A tryptophan on one strand of the target, a C-type lectin domain-containing protein from Strongyloidea, lay in a patch of aromatic side chains bordered by loops. An 89-residue minibinder was modelled against this patch. Every structure and outcome here came from computational prediction, and none was measured at the bench.

Target sequence: MDTFKNACPDGWLRFKDSCYSKQRQKMDYDTAEQNCYAQGATLFVANSPEEWNVVMKSSTANSWTWVGLVQRQGMPTAKWQAPGAMDVSRLNWLLRPYRSGSNGWSAYSECAANFNTLPSTSSYLYFYPCTLQFASICERNSSFH

Starting binder sequence: SKSPLEKFFQKVKDEGDLEQLEDVGKVIENSDLSVDMIIHILRNLVKEWSDENGKEELKKVALQWIEDHKKEFTKESVLKELKDVIESN

The two are predicted to dock like this:
């Protein structure tokens, strides 16, 4: 007798209390965000290095992936789009060490994406114009109340 | 075969100066980015490079890469601006 149901939609990856789905269709940042909203989710936000590694390992290989990390003009540093997220300086930025305004950031390049190489696990974050079309990862809670 | 840019990053990694930079070469060579965005990465890499001797070699391989891909740009003025930024840093 199994009273627990898989709390993640079919085909979604589960890690602890969250579900993740890669979106292979390339979209600009705002469209990717809205696409996640339409699925009851948001763009991926990493709460720990372990979550980051697990989720990014499943991302589209040899491709850039939007995550929920932006730095709008006037902000002092990159900011995750949900609370409780890991320190952005601990992420594997393409050009290390991370500092505000590095890694391609400008007023015209405010959205962060990650590149997944083969064999996967290396994180290569960089800022791009939010109008570029990349894959993305949606995240939602693993339980429905 | 490795490109001159990838060979440069491998040399830097082997000498121990910036061990993470071998991955930059792999990202550039395997990325689905447009030529314009690869130039953007190269420009920023030159601007952030701290070792003056390696910086001059990086500028040379970056400018060679731009020249090799110049026909893929949509605007000549953008290409010239990118070259000028690389040369001046």
């Amino acid at each position: 007798m199994d009273t627990f149901k898989n709390a993640c939609p079919d085909g979604w990856l589960r890690f602890k209390d969250s579900c993740y789905s890669k979106q292979r269709q390339k979209m600009d940042y705002d469209t990717a965000e809205q696409n996640c909203y339409a699925q009851g989710a948001t763009l991926f936000v990493a709460n720990s290095p372990e979550e980051w590694n697990v989720v990014m390992k499943s991302s589209t290989a040899n491709s850039w992936t939007w995550v929920g990390l932006v730095q709008r003009q006037g902000m002092p540093t990159a900011k995750w789009q949900a609370p409780g997220a890991m320190d952005v300086s601990r992420l594997n930025w393409l050009l290390r060490p991370y500092r505000s305004g590095s890694n391609g950031w400008s007023a015209y390049s405010e959205c962060a994406a990650n590149f997944n190489t083969l064999p996967s696990t290396s994180s290569y974050l960089y800022f791009y114009p939010c109008t570029l079309q990349f894959a993305s990862i949606c995240e939602r809670n693993s339980s429905f109340h | 075969s490795k490109s001159p840019l990838e060979k440069f990053f491998q040399k830097v990694k082997d000498e121990g100066d910036l061990e993470q930079l071998e991955d930059v070469g792999k990202v550039i060579e395997n990325s689905d980015l447009s030529v314009d965005m690869i130039i953007h990465i190269l420009r920023n890499l030159v601007k952030e490079w701290s070792d003056e001797n390696g910086k001059e070699e990086l500028k040379k391989v970056a400018l060679q890469w731009i020249e090799d891909h110049k026909k893929e740009f949509t605007k000549e003025s953008v290409l010239k601006e990118l070259k000028d930024v690389i040369e001046s840093n």

The binder faced the target with helix 2, helix 3 and the loop between them. The starting design served as the first lead.

## Step 1: S31L

S31L was predicted to diminish binding greatly. In the binder's loop, Ser31 had hydrogen-bonded to target Trp64. Leucine cannot make that bond and needs more room, so crowding was a plausible cause, though the mutant gave no reliable pose to inspect.

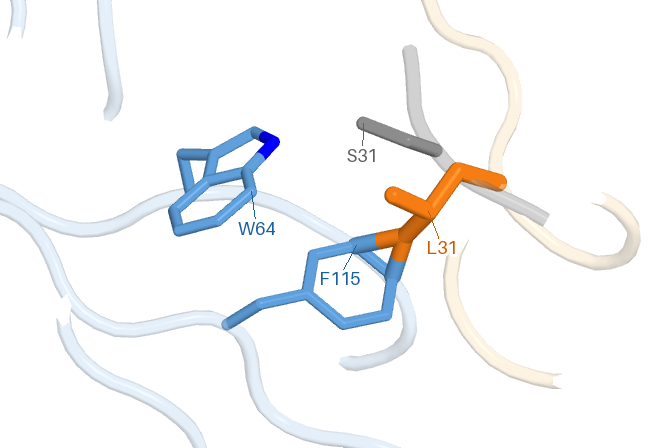
S31L beside target Trp64 and Phe115, with the old side chain gray, the new one orange and target residues blue. The close-ups each come from a single predicted structure, whose polar contacts are dashed; only those that persist from model to model count as bonds in the text.

## Step 2: S31W and N44L

Predicted affinity fell sharply with S31W and N44L. Ser31 and helix 3's Asn44 had hydrogen-bonded to target Trp64 and Tyr126, respectively. No dependable pose emerged. Bulk at position 31 was again a suspect, but the mutations could not be judged separately.

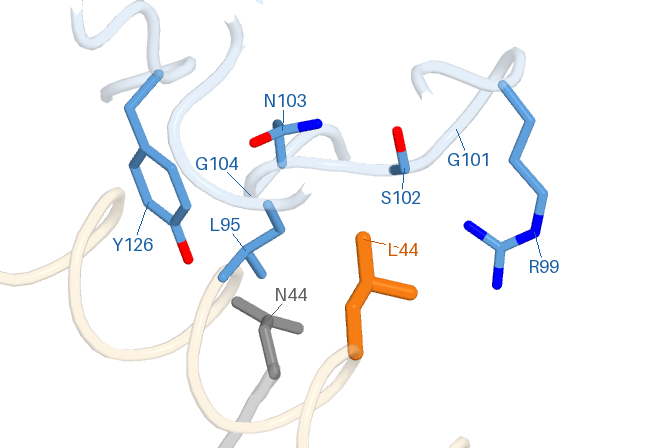
N44L overlaid on the earlier pose, near target Leu95, Gly104 and Tyr126.

## Step 3: D23L and L33K

The D23L and L33K mutant was predicted to bind far more weakly. Asp23 on helix 2 had hydrogen-bonded to target Tyr124, while Leu33 in the loop had rested against target Trp64, Tyr128 and Phe134. Losing a polar bond or placing charge among those rings might have been responsible, but the placement was uncertain.

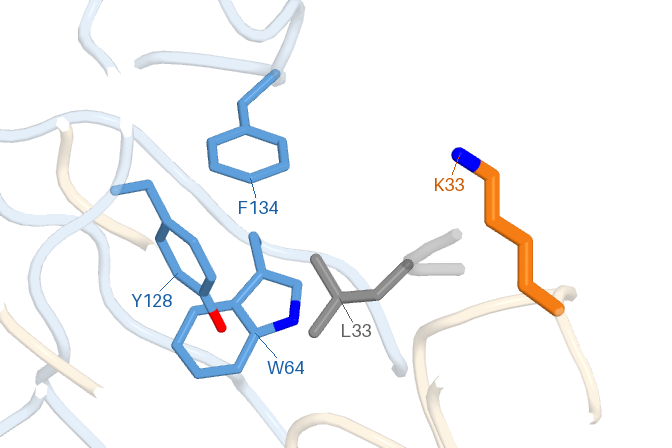
L33K superimposed on the earlier pose, with target Trp64, Tyr128 and Phe134.

## Step 4: V27Y

V27Y was predicted to be deleterious. Val27 on helix 2 had nestled among target Trp64, Leu94, Phe115 and Tyr124. Tyrosine was probably too large for a space suited to a compact hydrophobic group, and the complex could not be modelled with confidence.

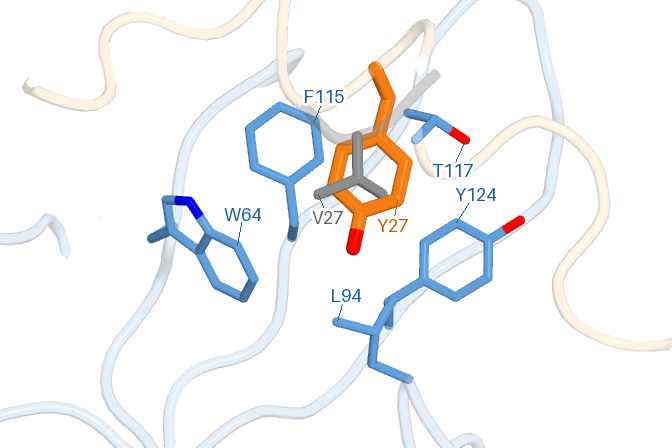
V27Y amid target Trp64, Leu94, Phe115 and Tyr124.

## Step 5: D23F

With D23F, predicted affinity fell. Asp23 had both leaned on target Tyr124 and hydrogen-bonded to it. Phenylalanine offers packing surface but no acceptor, which suggested a preference for a polar group here, although its own contacts remained unresolved.

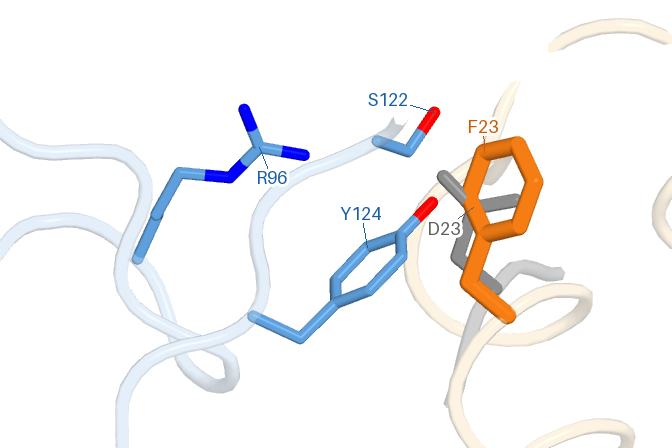
D23F near target Arg96, Ser122 and Tyr124.

## Step 6: V27E

V27E was predicted to bind much worse and yielded no trustworthy pose. Burying a carboxylate in valine's place, against target Trp64, Leu94 and Phe115, would be costly. Together with step 4, this suggested that position 27 needed to be both small and nonpolar.

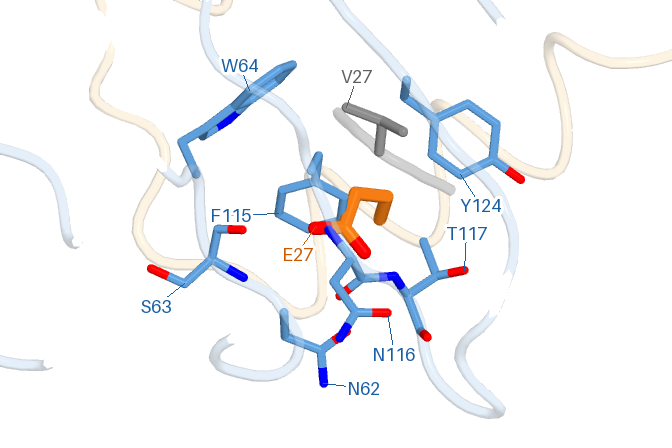
V27E laid onto the earlier pose, with target Trp64, Phe115 and Tyr124.

## Step 7: L33F and M37K

Combining L33F with M37K was predicted to be strongly deleterious. Leu33 and helix 3's Met37 had both touched target Tyr128, with Met37 also reaching Pro129 and Leu132. Either a rigid ring or a charge could have upset this hydrophobic contact, and the uncertain model did not say which.

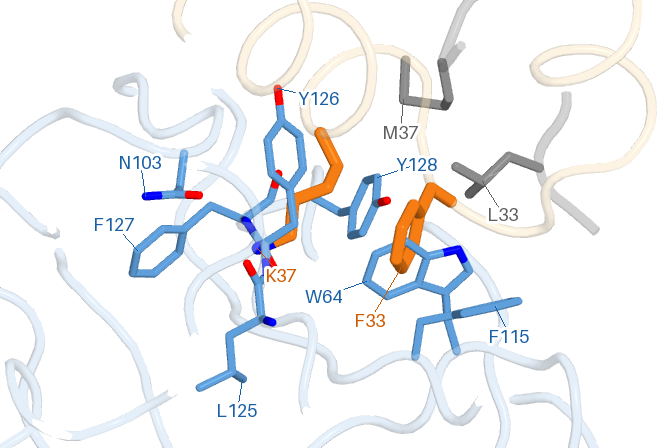
M37K and L33F overlaid on the earlier pose, near target Trp64, Tyr126 and Tyr128.

## Step 8: M37F and I41H

M37F with I41H was predicted to diminish binding. On helix 3, Met37 had lain against target Tyr128 and Ile41 against Tyr126. Rings may fit these tyrosines less well than aliphatic chains do, and histidine also adds polarity. No firm pose was available to check this.

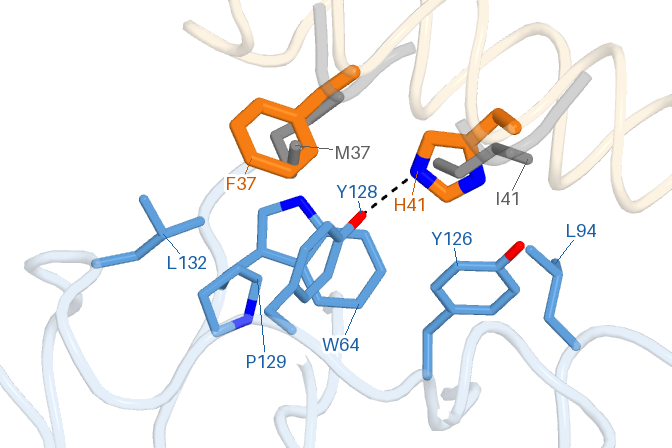
M37F and I41H with target Tyr126, Tyr128, Pro129 and Leu132.

## Step 9: D32H

A steep drop in predicted affinity followed D32H. Asp32 in the binder's loop had formed a salt bridge with target Lys26, which histidine cannot reproduce. That loss may have contributed, but the mutant's position on the target was too uncertain to tell.

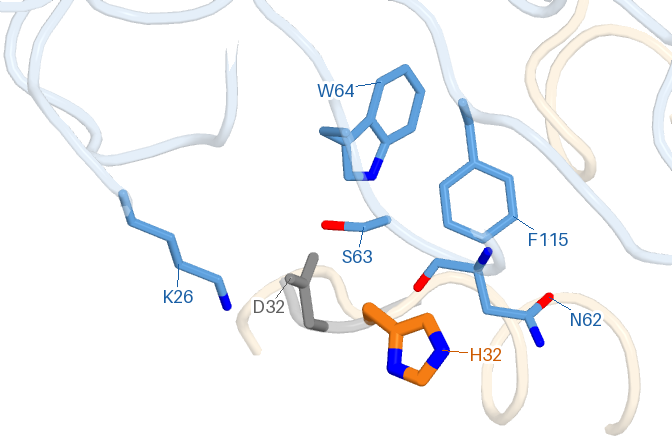
D32H superimposed on the earlier pose, near target Lys26, Asn62 and Trp64.

## Step 10: L33R and E48I

L33R and E48I together were predicted to bind far worse. Arginine brought charge to Leu33's aromatic surroundings. On helix 3, Glu48 had touched target Leu95 and hydrogen-bonded to the Asn103 backbone, a bond isoleucine cannot make. Without a credible pose, neither change could be singled out.

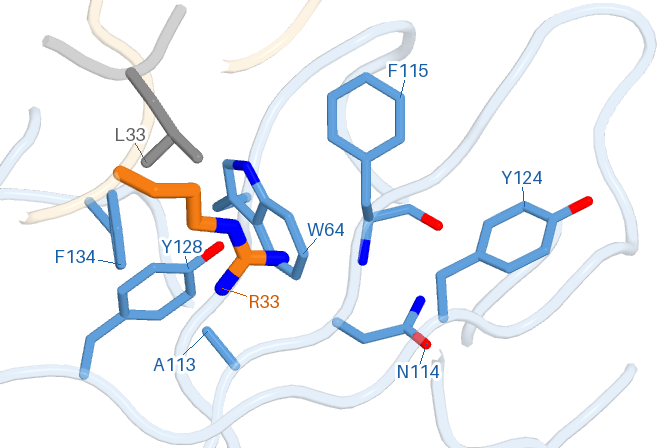
L33R laid onto the earlier pose, with target Trp64, Tyr128 and Phe134.

## Step 11: D32L

D32L was predicted to bind much more weakly, with no convincing placement. Like histidine, leucine removed the negative charge facing target Lys26. The salt bridge might have helped steady the complex, though this did not prove it essential.

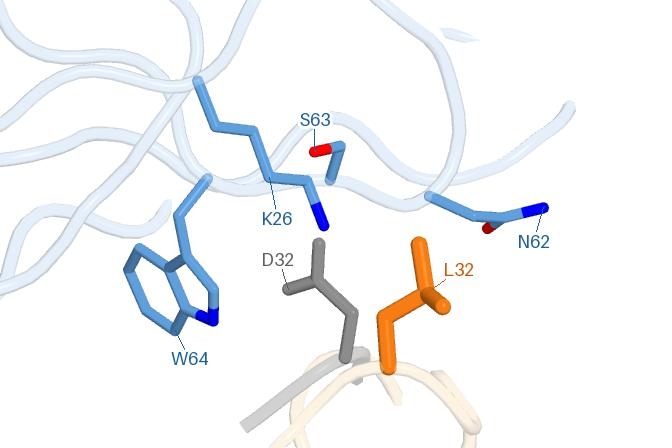
D32L overlaid on the earlier pose, near target Lys26, Asn62 and Trp64.

## Step 12: L33Y and E48H

Predicted affinity declined with L33Y and E48H. Tyrosine added bulk where Leu33 had met target Trp64 and Tyr128, and histidine replaced the glutamate bonded to the target's Asn103 backbone. The new contacts could not be established, leaving the cause open.

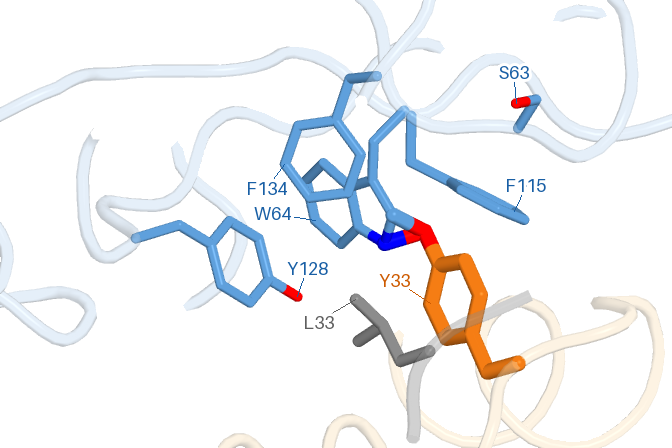
L33Y beside target Trp64, Tyr128 and Phe134.

## Step 13: D32L and E48M

D32L paired with E48M was predicted to be neutral, so the starting design remained the current lead. Leu32 only grazed target Lys26. Met48 gave up the bond to Asn103 but lay against target Leu95 and Arg96. Elsewhere, binder Asn44 gained a hydrogen bond to the Gly104 backbone and Leu45 settled against Leu95, while Gln20 lost its packing with Arg96.

Since D32L alone had fared so poorly, E48M appeared to compensate, perhaps because its long, flexible chain suited this target loop. The Lys26 salt bridge was evidently dispensable in this setting.

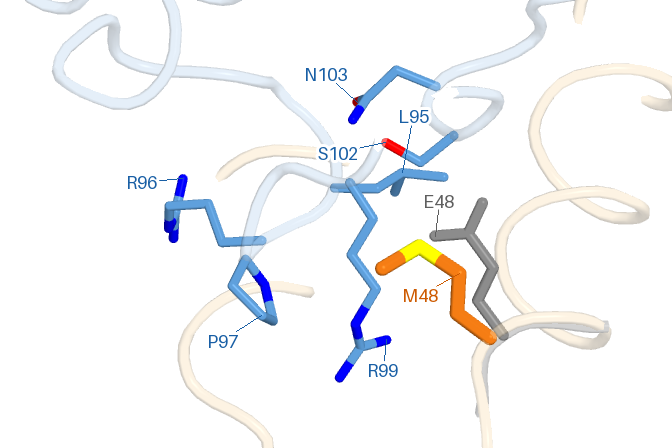
E48M with target Leu95, Arg96 and Asn103.

## Step 14: L33I and L45N

L33I with L45N was predicted to diminish binding severely, and no pose was well supported. Isoleucine kept position 33 hydrophobic but moved its branch point, while Leu45 on helix 3 had only brushed target Leu95. These contacts did not readily explain so large an effect.

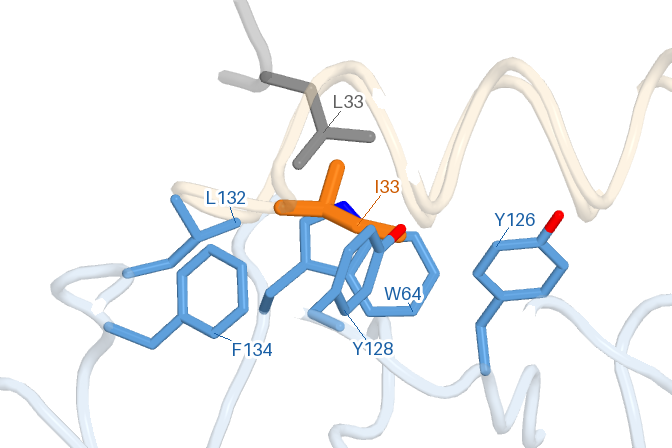
L33I superimposed on the earlier pose, with target Trp64, Tyr128 and Phe134.

## Step 15: N30L

N30L was predicted to bind more tightly and became the current lead. Asn30 on helix 2 had scarcely reached target Asn62 and Phe115, whereas leucine packed against both. It probably extended the hydrophobic contact made by nearby Val27. Binder Leu45 also closed onto target Leu95, and Gln20 lost its packing against Arg96.

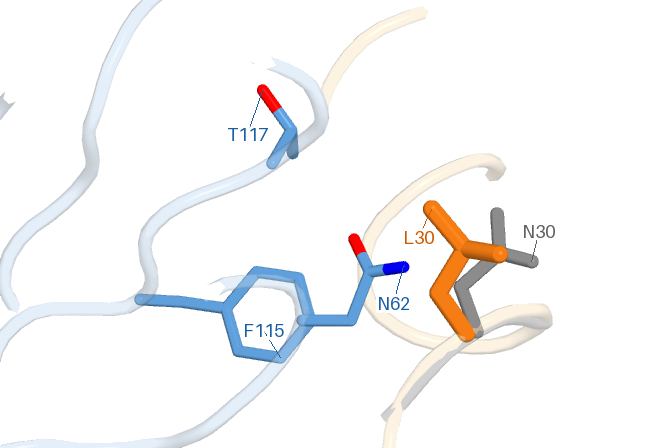
N30L next to target Asn62, Phe115 and Thr117.

## Step 16: S31G and E48K

Added to the current lead, S31G and E48K were predicted to boost binding greatly, and both were kept. Ser31 had hydrogen-bonded to target Trp64 and touched Phe115, but glycine made little contact with either. Lys48 retained glutamate's packing against target Leu95 and Ser102, and exchanged the Asn103 bond for hydrogen bonds to the Arg96 and Pro97 backbone.

Elsewhere, binder Glu52 formed a salt bridge with target Arg99, Gln20 bonded to the Leu94 backbone, and Ile41 reached Leu94. Binder Leu33 left Phe134, and Asn44 lost its bond to Tyr126.

Lysine's amine suits backbone carbonyls, and glycine may have eased a tight turn. Neither mutation was tried alone, so the credit was shared. Serine's hydrogen bond was dispensable here, which pointed toward size as the earlier problem at position 31.

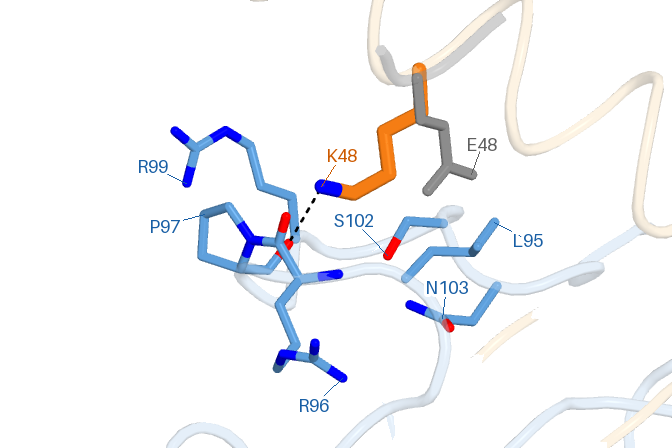
E48K with target Leu95, Arg96, Pro97 and Ser102.

## The resulting design

The best design carried N30L, S31G and E48K. It was predicted to bind far better than the start, with a confidently modelled interface.

Final binder sequence: SKSPLEKFFQKVKDEGDLEQLEDVGKVIELGDLSVDMIIHILRNLVKKWSDENGKEELKKVALQWIEDHKKEFTKESVLKELKDVIESN

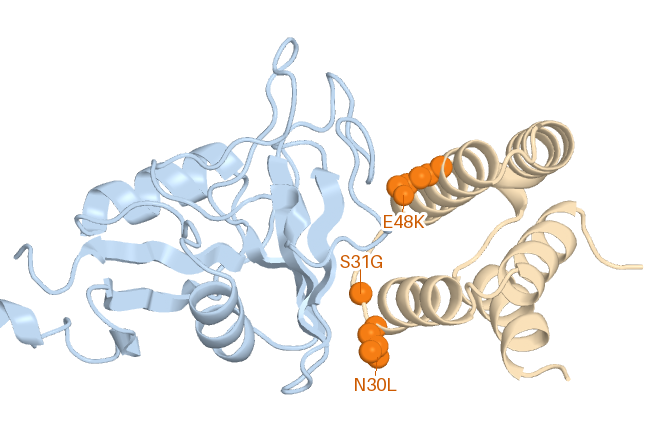
The whole final complex, with the target pale blue, the binder pale orange and side chains that differ from the start as orange spheres.

## What the target wants

The predictions favored aliphatic side chains over the target's aromatic patch: compact Val27 among Trp64, Leu94, Phe115 and Tyr124, Leu30 on Phe115, Leu33 and Met37 on Tyr128, and Ile41 on Tyr126. Evidence for positions 33, 37 and 41 came only from paired mutations.

Around that core, they favored polar partners: Asp23 for target Tyr124 and Arg96, Asp32 for Lys26 (replaceable alongside Met48), and Glu52 for Arg99, though position 52 was never varied. The best combination had glycine at 31 and a long, flexible lysine at 48 that reached the target's loop backbone. The predictions argued against bulk at 31, rings or charge in the aliphatic core, and hydrophobic replacements for Asp23.